Side-chain changes in a nanobody designed against a Dyadobacter response regulator

The target was a response regulator transcription factor from an unclassified Dyadobacter, possibly a single domain of that protein.

Target sequence: MLTSRECEIIRLIALGLPTRVIADRMCISIETVKSHRKNIIRKIPDLTDSPKALLEFAIAFEKEREKSL

Starting nanobody sequence: EVQLVESGGGLVEAGGSLRLSCVASGLTFMLYDMAWFRQVPGQEREFVSHIDAFNGRTYYADSVKGRFTISRDNAKNAMYLQMNELKPDDTAVYYCAAAFAGNNSPYEPSDYAFWGQGTQVTVSS

A model of the two together, with the target as the first chain:
């Protein structure tokens, strides 16, 4: 399952923020953000490791989360 | 609009089999935990089975373990329940339910945001 930190990164990716801005916002290192991204990609079936694919996934993820609130 | 539509219910003799289907629309299916619940008139909804969105981990009520199998097909936006060795006690309305993937309890109806209309399963002796 996705952790709370992974979900937070997904929300920030959905805003179009680059890795360094995500790291600043979460007060963690760039390497930690990259590690979280790798774990997200590994957990999601058929998600390719590309910035475009991850952005599209993140936007869809946030849209679906809002439907359930 | 999210819709969950169950099918495959009916009348079957004890020891028989049925396969229930649930087709979802209006949601991104791969992002949802899916479940089957059942209800007998005058009783609360009872957990039957659950399948996780991402890792496909399955959970079953003790009363159905070894007889029922939940599965999903994300390409078809569908979830299934294969019910074997059916007993009269399995008679109920079966409901499809969906929850956005996360820290959901598989057993609690309140964790599921979307529900189907139900399909009747009747097992005769």
């Amino acid at each position: 399952m996705l952790t709370s930190r992974e979900c937070e990164i997904i929300r920030l990716i959905a805003l179009g923020l680059p890795t360094r801005v995500i790291a600043d916002r979460m007060c963690i290192s760039i390497e930690t953000v990259k590690s979280h991204r790798k774990n997200i990609i590994r957990k999601i079936p058929d998600l390719t490791d590309s910035p475009k694919a991850l952005l599209e996934f993140a936007i869809a993820f946030e849209k679906e989360r809002e439907k359930s609130l | 609009e999210v819709q969950l539509v169950e099918s495959g219910g009916g009348l079957v003799e004890a020891g028989g089999s049925l396969r229930l289907s649930c087709v979802a629309s209006g949601l991104t299916f791969m992002l949802y935990d899916m479940a089957w619940f059942r209800q007998v008139p005058g009783q609360e909804r009872e957990f039957v089975s659950h399948i996780d969105a991402f890792n496909g981990r399955t959970y079953y009520a003790d009363s159905v373990k070894g007889r029922f199998t939940i599965s999903r097909d994300n390409a078809k936006n569908a979830m299934y329940l294969q019910m074997n060795e059916l007993k009269p006690d399995d008679t109920a309305v079966y409901y499809c339910a969906a929850a956005f993937a996360g820290n959901n309890s598989p057993y609690e109806p309140s964790d599921y945001a979307f529900w189907g209309q139900g399909t009747q399963v009747t097992v005769s002796s």

Every structure and effect described here came from computational prediction, and none was measured.

The first mutant was p.Phe54Leu, in the nanobody's CDR2 (numbering runs sequentially along each chain). Phe54 rested against Leu2, Ile44 and Pro45, all in loops of the target. Compared with the starting design, which served as the current lead, the swap was predicted to weaken binding. The mutant could not be placed on the target with confidence, so its contacts were unknown. Leucine is hydrophobic too, but it is smaller and has no flat face, and a broad ring probably covered these nonpolar residues better. The swap was not kept.

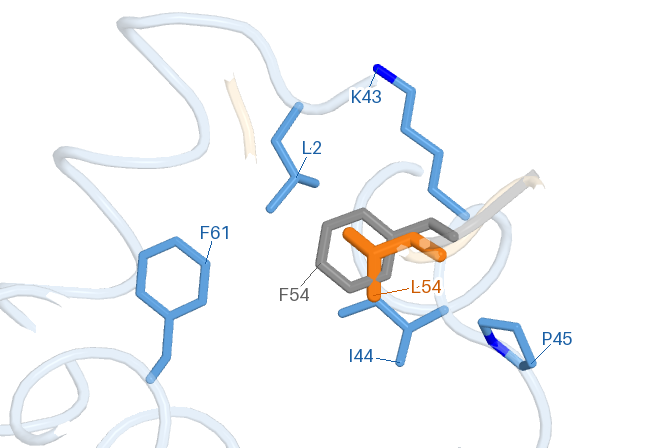
The p.Phe54Leu swap near target Leu2, Lys43, Ile44, Pro45 and Phe61, with the old side chain in gray, the new one in orange and the target's residues in blue. Here and below, any dashes link polar atoms that lie close in one sampled model; a bond that most other predictions lack is treated as absent in the text.

In CDR1, p.Thr28Gly removed a side chain that lay against the target's helical Glu64 and formed a hydrogen bond with it. The backbone of Thr28 made another hydrogen bond to the same glutamate. The modelled interface deteriorated, and no reliable pose emerged. Glycine has no hydroxyl to offer a carboxylate and makes a loop more flexible, so the swap may have loosened both bonds.

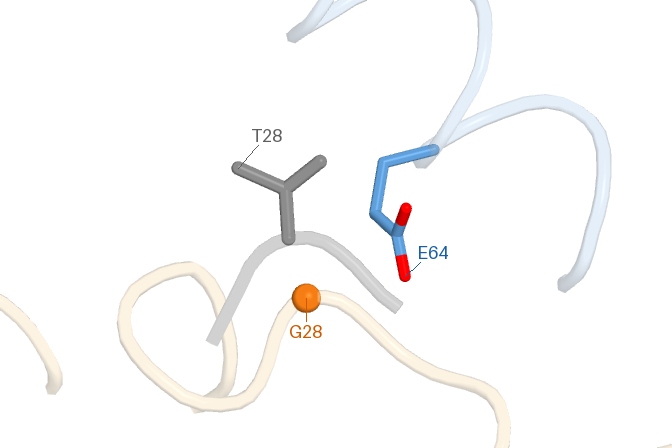
Nanobody position 28 in p.Thr28Gly, beside target Glu64.

The neighboring Leu27, replaced in p.Leu27Gln, only grazed target Glu64 and Lys67. This swap was predicted to be strongly deleterious, and the mutant's placement was uncertain. Such faint contacts did not explain so large an effect. One possibility was that the leucine tucked into the nanobody and held CDR1 in shape, a job that polar glutamine would do poorly.

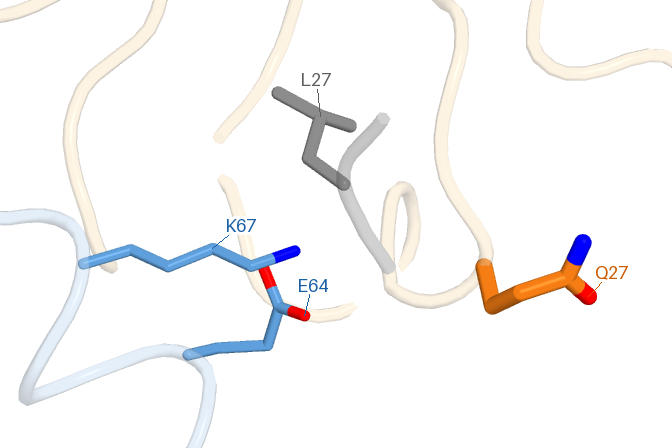
The p.Leu27Gln mutant laid onto the earlier design's pose, with target Glu64 and Lys67.

The mutant p.Asn103Asp put a negative charge in CDR3, at a residue with no consistent contact with the target. It was predicted to destabilize the complex and yielded no trustworthy arrangement of the two proteins. Again the contacts offered no explanation. Aspartate has nearly the shape of asparagine, so the new charge or an altered hydrogen bond within the loop may have been responsible.

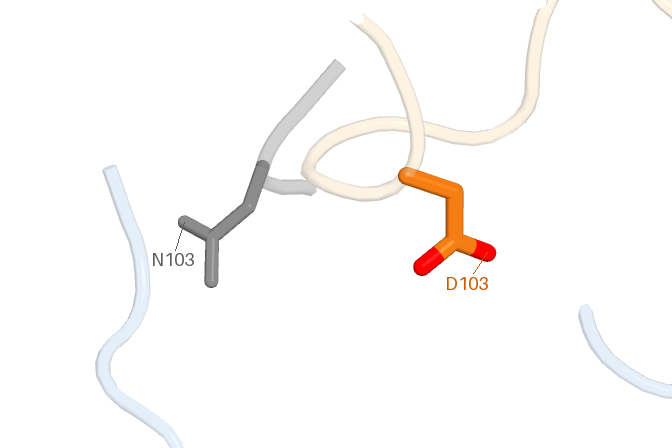
The p.Asn103Asp mutant laid onto the earlier design's pose, with no target residue near enough to draw.

Farther along CDR3, p.Phe114Ile replaced a ring that leaned on Lys67 in a target helix. The change was predicted to be harmful, and the mutant's position on the target was left in doubt. Lysine has a long hydrocarbon stem and a positive tip, and an aromatic face can suit both. Branched isoleucine kept the nonpolar character but presumably offered a poorer surface.

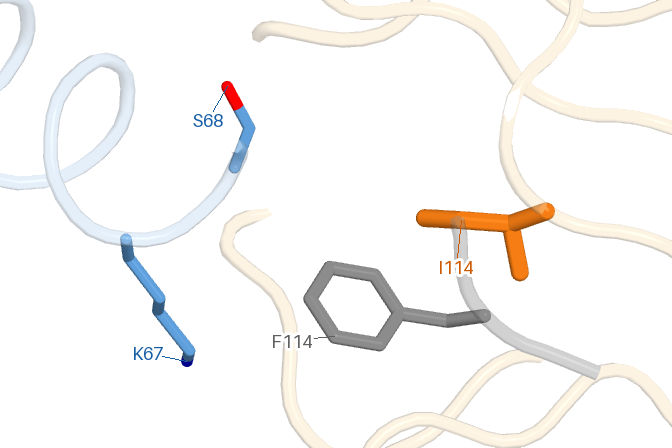
The p.Phe114Ile swap with target Lys67 and Ser68.

With p.Thr28Pro, a ring took the place of the CDR1 threonine whose side chain and backbone both bonded to target Glu64. The modelled interface deteriorated sharply, and no dependable pose was found. Like glycine, proline lacks the hydroxyl. It also has no backbone NH to donate to a carboxylate and restricts the path of the chain, which could explain why it fared worse than glycine.

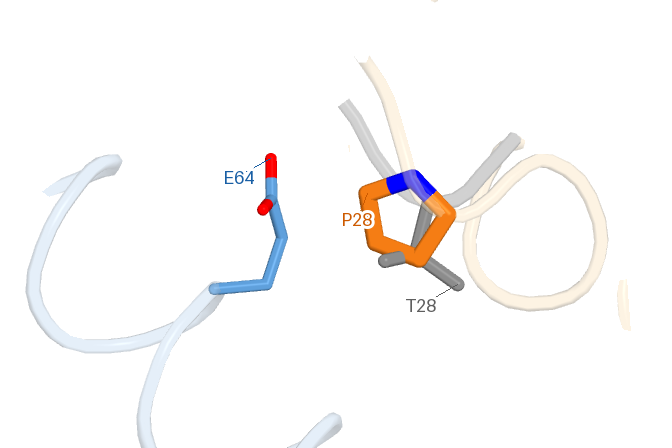
Nanobody position 28 in p.Thr28Pro, beside target Glu64.

The swap p.Gly26Trp placed the largest side chain at a CDR1 position whose backbone formed a hydrogen bond with target Lys67. Binding was predicted to weaken, and the mutant had no well-defined placement. Glycine can adopt backbone angles that are costly for other residues, so tryptophan may have reshaped the loop and disturbed that bond.

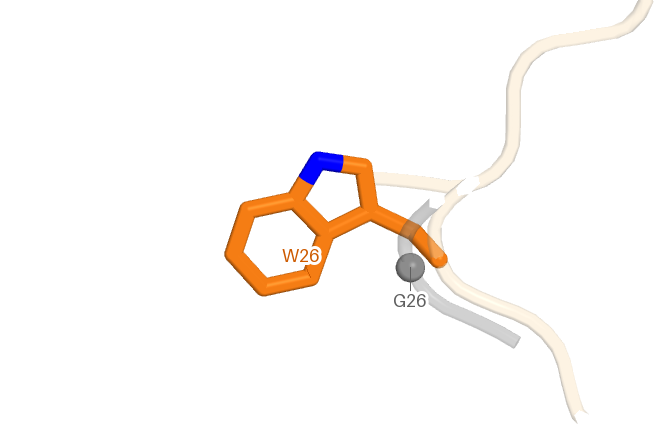
The p.Gly26Trp swap, with no target residue close enough to be shown.

In p.Tyr32Phe, a CDR1 residue lost only its hydroxyl. Tyr32 had pressed against target Glu64 and made hydrogen bonds to both its side chain and its backbone. The swap was predicted to be neutral. Phe32 still lay against Glu64 but made neither bond, which suggested that the ring mattered more than the hydroxyl. An exposed hydrogen bond often gains little because water can supply a substitute. With no advantage, the swap was not adopted.

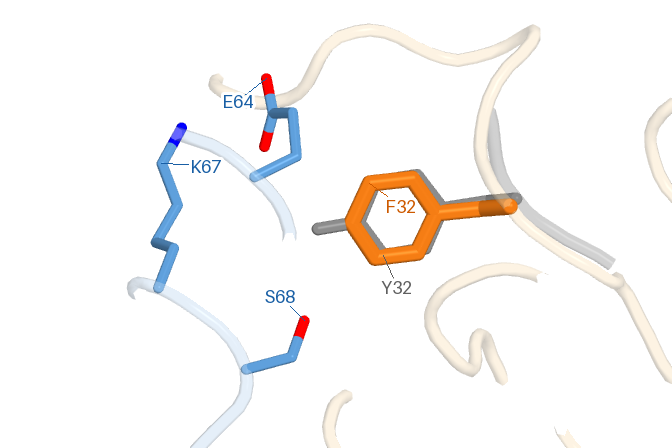
The p.Tyr32Phe swap among target Glu64, Lys67 and Ser68.

The mutant p.Tyr32Gly removed that whole side chain, including the ring that met target Glu64. It was predicted to destabilize the complex greatly, and no convincing pose remained. Since the hydroxyl alone had been dispensable, the likely causes were the gap left by the ring and a floppier CDR1.

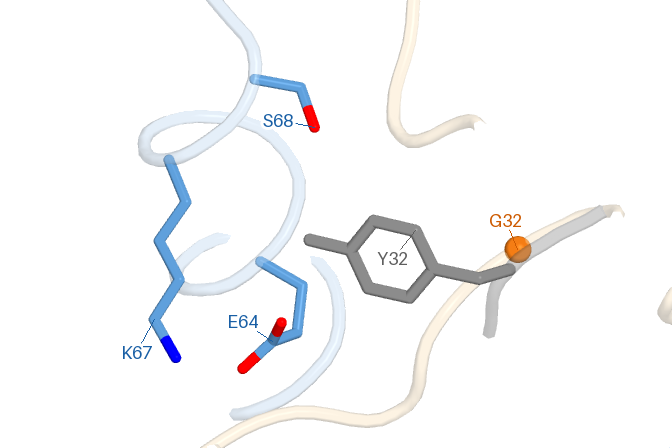
The p.Tyr32Gly mutant laid onto the earlier design's pose, with target Glu64, Lys67 and Ser68.

Back in CDR3, p.Phe114Asn exchanged the ring beside target Lys67 for a small polar amide. This was predicted to be deleterious, and the complex could not be modelled with confidence. Asparagine can in principle accept a hydrogen bond from lysine, but like isoleucine it apparently failed to replace the broad aromatic surface.

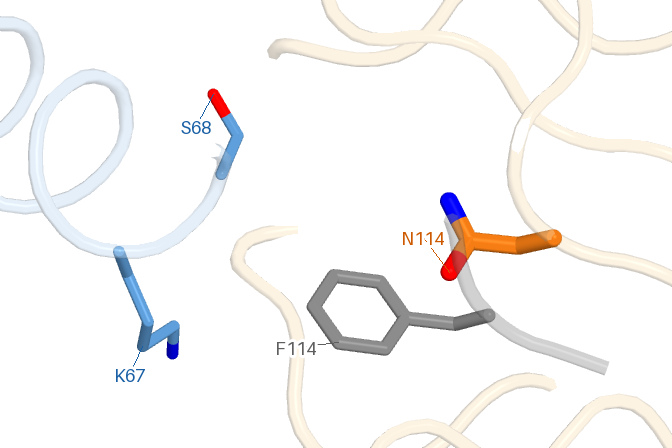
The p.Phe114Asn swap with target Lys67 and Ser68.

The swap p.Gly102Arg added a long, positive side chain to CDR3, where the glycine just brushed target Met1. It was predicted to be harmless, though no better than the current lead. Arg102 also made only glancing contact with Met1. The position seemed to have room for a large residue but no useful partner for its charge.

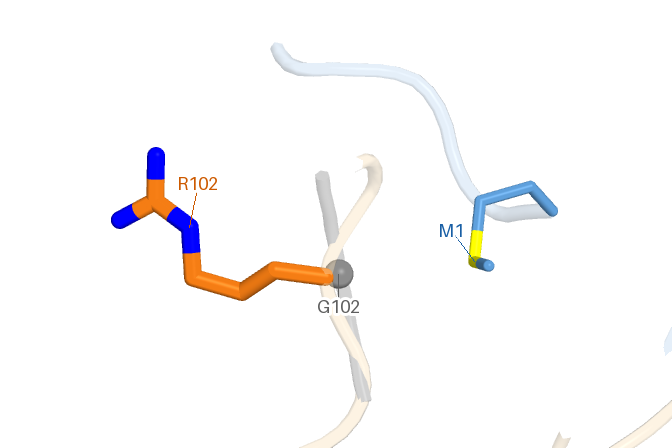
The p.Gly102Arg swap next to target Met1.

A flexible, nonpolar side chain replaced the same glycine at the fringe of target Met1 in p.Gly102Met. The modelled interface was essentially unchanged in quality. Met102 reached Cys7 in a target helix, yet the added contact brought no clear gain, perhaps because it only offset the cost of immobilizing a long side chain. The glycine stayed.

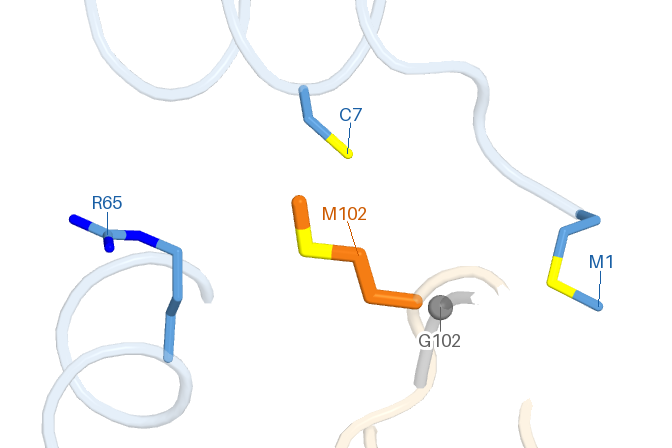
The p.Gly102Met swap with target Met1, Cys7 and Arg65.

In p.Tyr32Ile, a branched aliphatic residue replaced the CDR1 tyrosine that contacted and bonded to target Glu64. The swap was predicted to be very harmful, and it left the binding mode unresolved. Phenylalanine had been tolerated here while glycine and isoleucine were not, so hydrophobicity alone appeared insufficient. The position probably needed the reach and flatness of a ring.

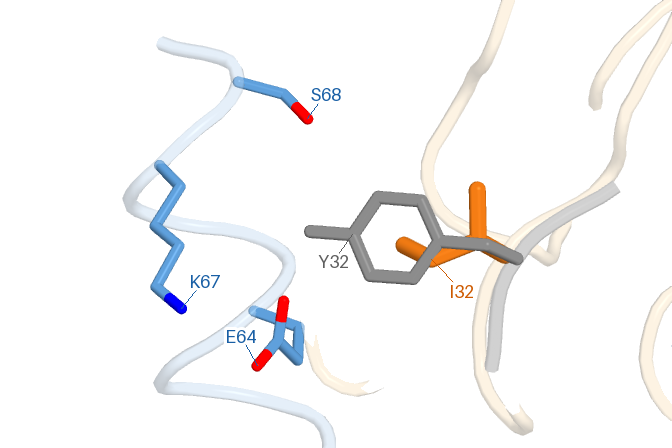
The p.Tyr32Ile swap among target Glu64, Lys67 and Ser68.

The mutant p.Phe114Asp set a negative charge where the CDR3 ring had met the positive Lys67 of the target. It was predicted to weaken binding severely, more than isoleucine or asparagine had. There was no credible pose, and so no evidence of a salt bridge. All three replacements lost the ring, and aspartate may have paid an extra price for shedding water or for approaching target Glu64. An opposite charge nearby did not guarantee a good pairing.

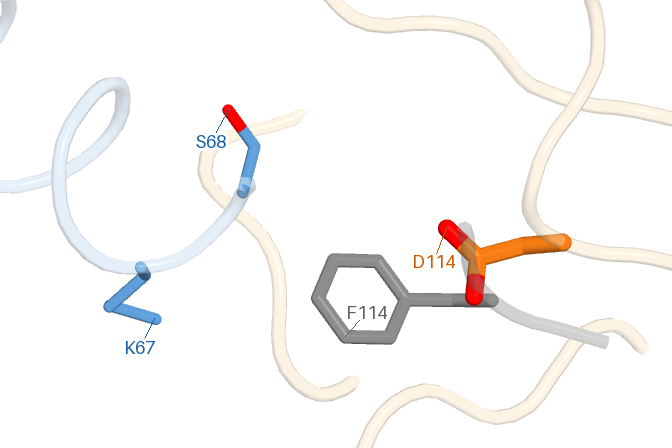
The p.Phe114Asp swap with target Lys67 and Ser68.

With p.Gly102Leu, a branched hydrophobic residue replaced the CDR3 glycine that skimmed target Met1. The predicted effect was neutral, and Leu102 made no lasting contact with the target. Three different side chains had now made little difference here, as expected of a position at the rim of an interface. The starting design remained the current lead.

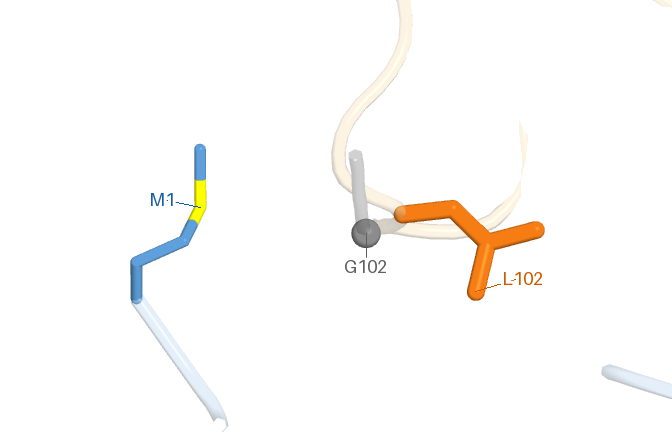
The p.Gly102Leu swap next to target Met1.

The swap p.Phe100Leu shrank a CDR3 residue that sat against Phe61, Glu64 and Arg65 on a target helix. It was predicted to stabilize the complex substantially. Leu100 kept all three partners. Elsewhere, nanobody Phe114 gained a contact with target Ser68, while nanobody Leu31 lost its contact with target Glu64. Because the partners at position 100 were unchanged, they did not explain the gain by themselves. The smaller leucine may have fitted the space better and let the nanobody settle differently along the helix. This mutant became the current lead.

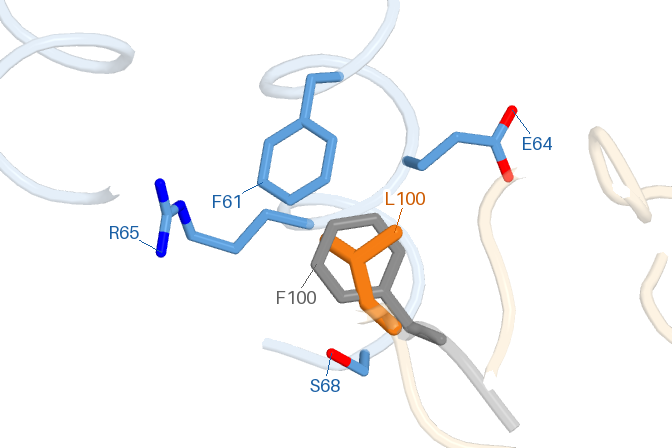
The p.Phe100Leu swap with target Phe61, Glu64, Arg65 and Ser68.

On that background, p.Asn103Pro replaced a CDR3 asparagine that now lightly touched target Met1, Leu2 and Ser4. The swap was predicted to be beneficial. Pro103 nestled against target Thr3 and Ser4, where the N-terminal loop entered a helix. Proline may have steadied CDR3 in a suitable shape while supplying a compact, uncharged surface, neither of which aspartate had offered in the starting design. This swap was carried forward too.

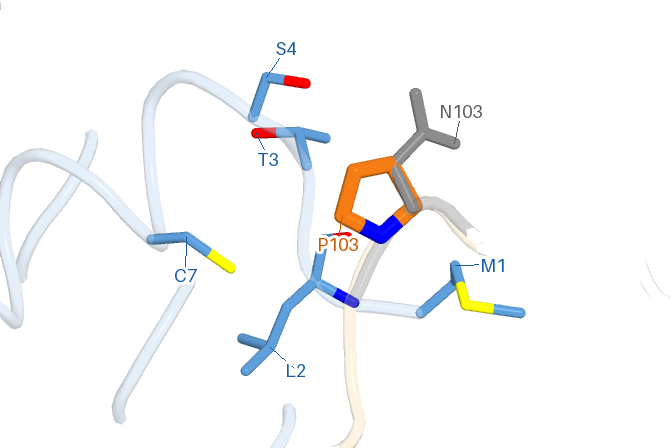
The p.Asn103Pro swap with target Met1, Leu2, Thr3, Ser4 and Cys7.

The best design overall therefore carried p.Phe100Leu and p.Asn103Pro. It was predicted to bind much better than the starting nanobody, although confidence in its modelled interface was only moderate.

Final nanobody sequence: EVQLVESGGGLVEAGGSLRLSCVASGLTFMLYDMAWFRQVPGQEREFVSHIDAFNGRTYYADSVKGRFTISRDNAKNAMYLQMNELKPDDTAVYYCAAALAGPNSPYEPSDYAFWGQGTQVTVSS

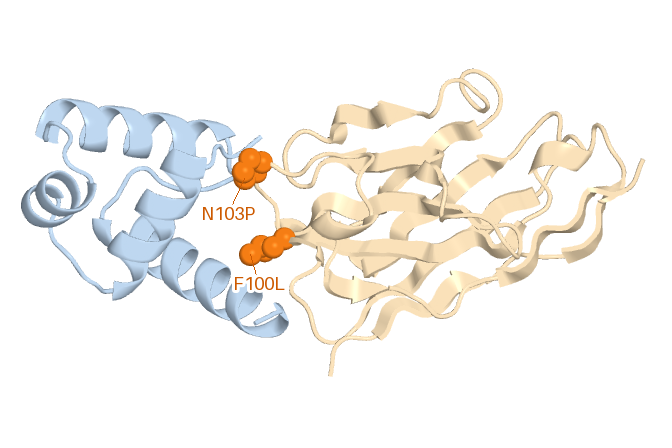
The whole final complex, with the target in pale blue, the nanobody in pale orange and the side chains that differ from the start as orange spheres.

Taken together, the predictions favored a binder that gripped the target's helical stretch from Phe57 to Ser68, with Glu64 at the center. In CDR1, they favored threonine at 28 for its hydrogen bonds to Glu64 and an aromatic ring, tyrosine or phenylalanine, at 32. Gly26, bonded through its backbone to target Lys67, and Leu27, possibly supporting the loop, were best left alone. Nanobody Leu31 covered target Phe57 and Phe61 but was never varied. In CDR2, phenylalanine at 54 was preferred over leucine for the nonpolar patch of target Leu2, Ile44 and Pro45.

In CDR3, the predictions favored leucine at 100 against target Phe61, Glu64 and Arg65, proline at 103 against Thr3 and Ser4, and phenylalanine at 114 against Lys67 and Ser68. Position 102 accepted every residue tried and rewarded none. The changes to avoid, on this computed evidence, were removing the rings at nanobody positions 32, 54 or 114, putting glycine or proline at 28, adding bulk at 26 or polarity at 27, and placing aspartate at 103 or 114.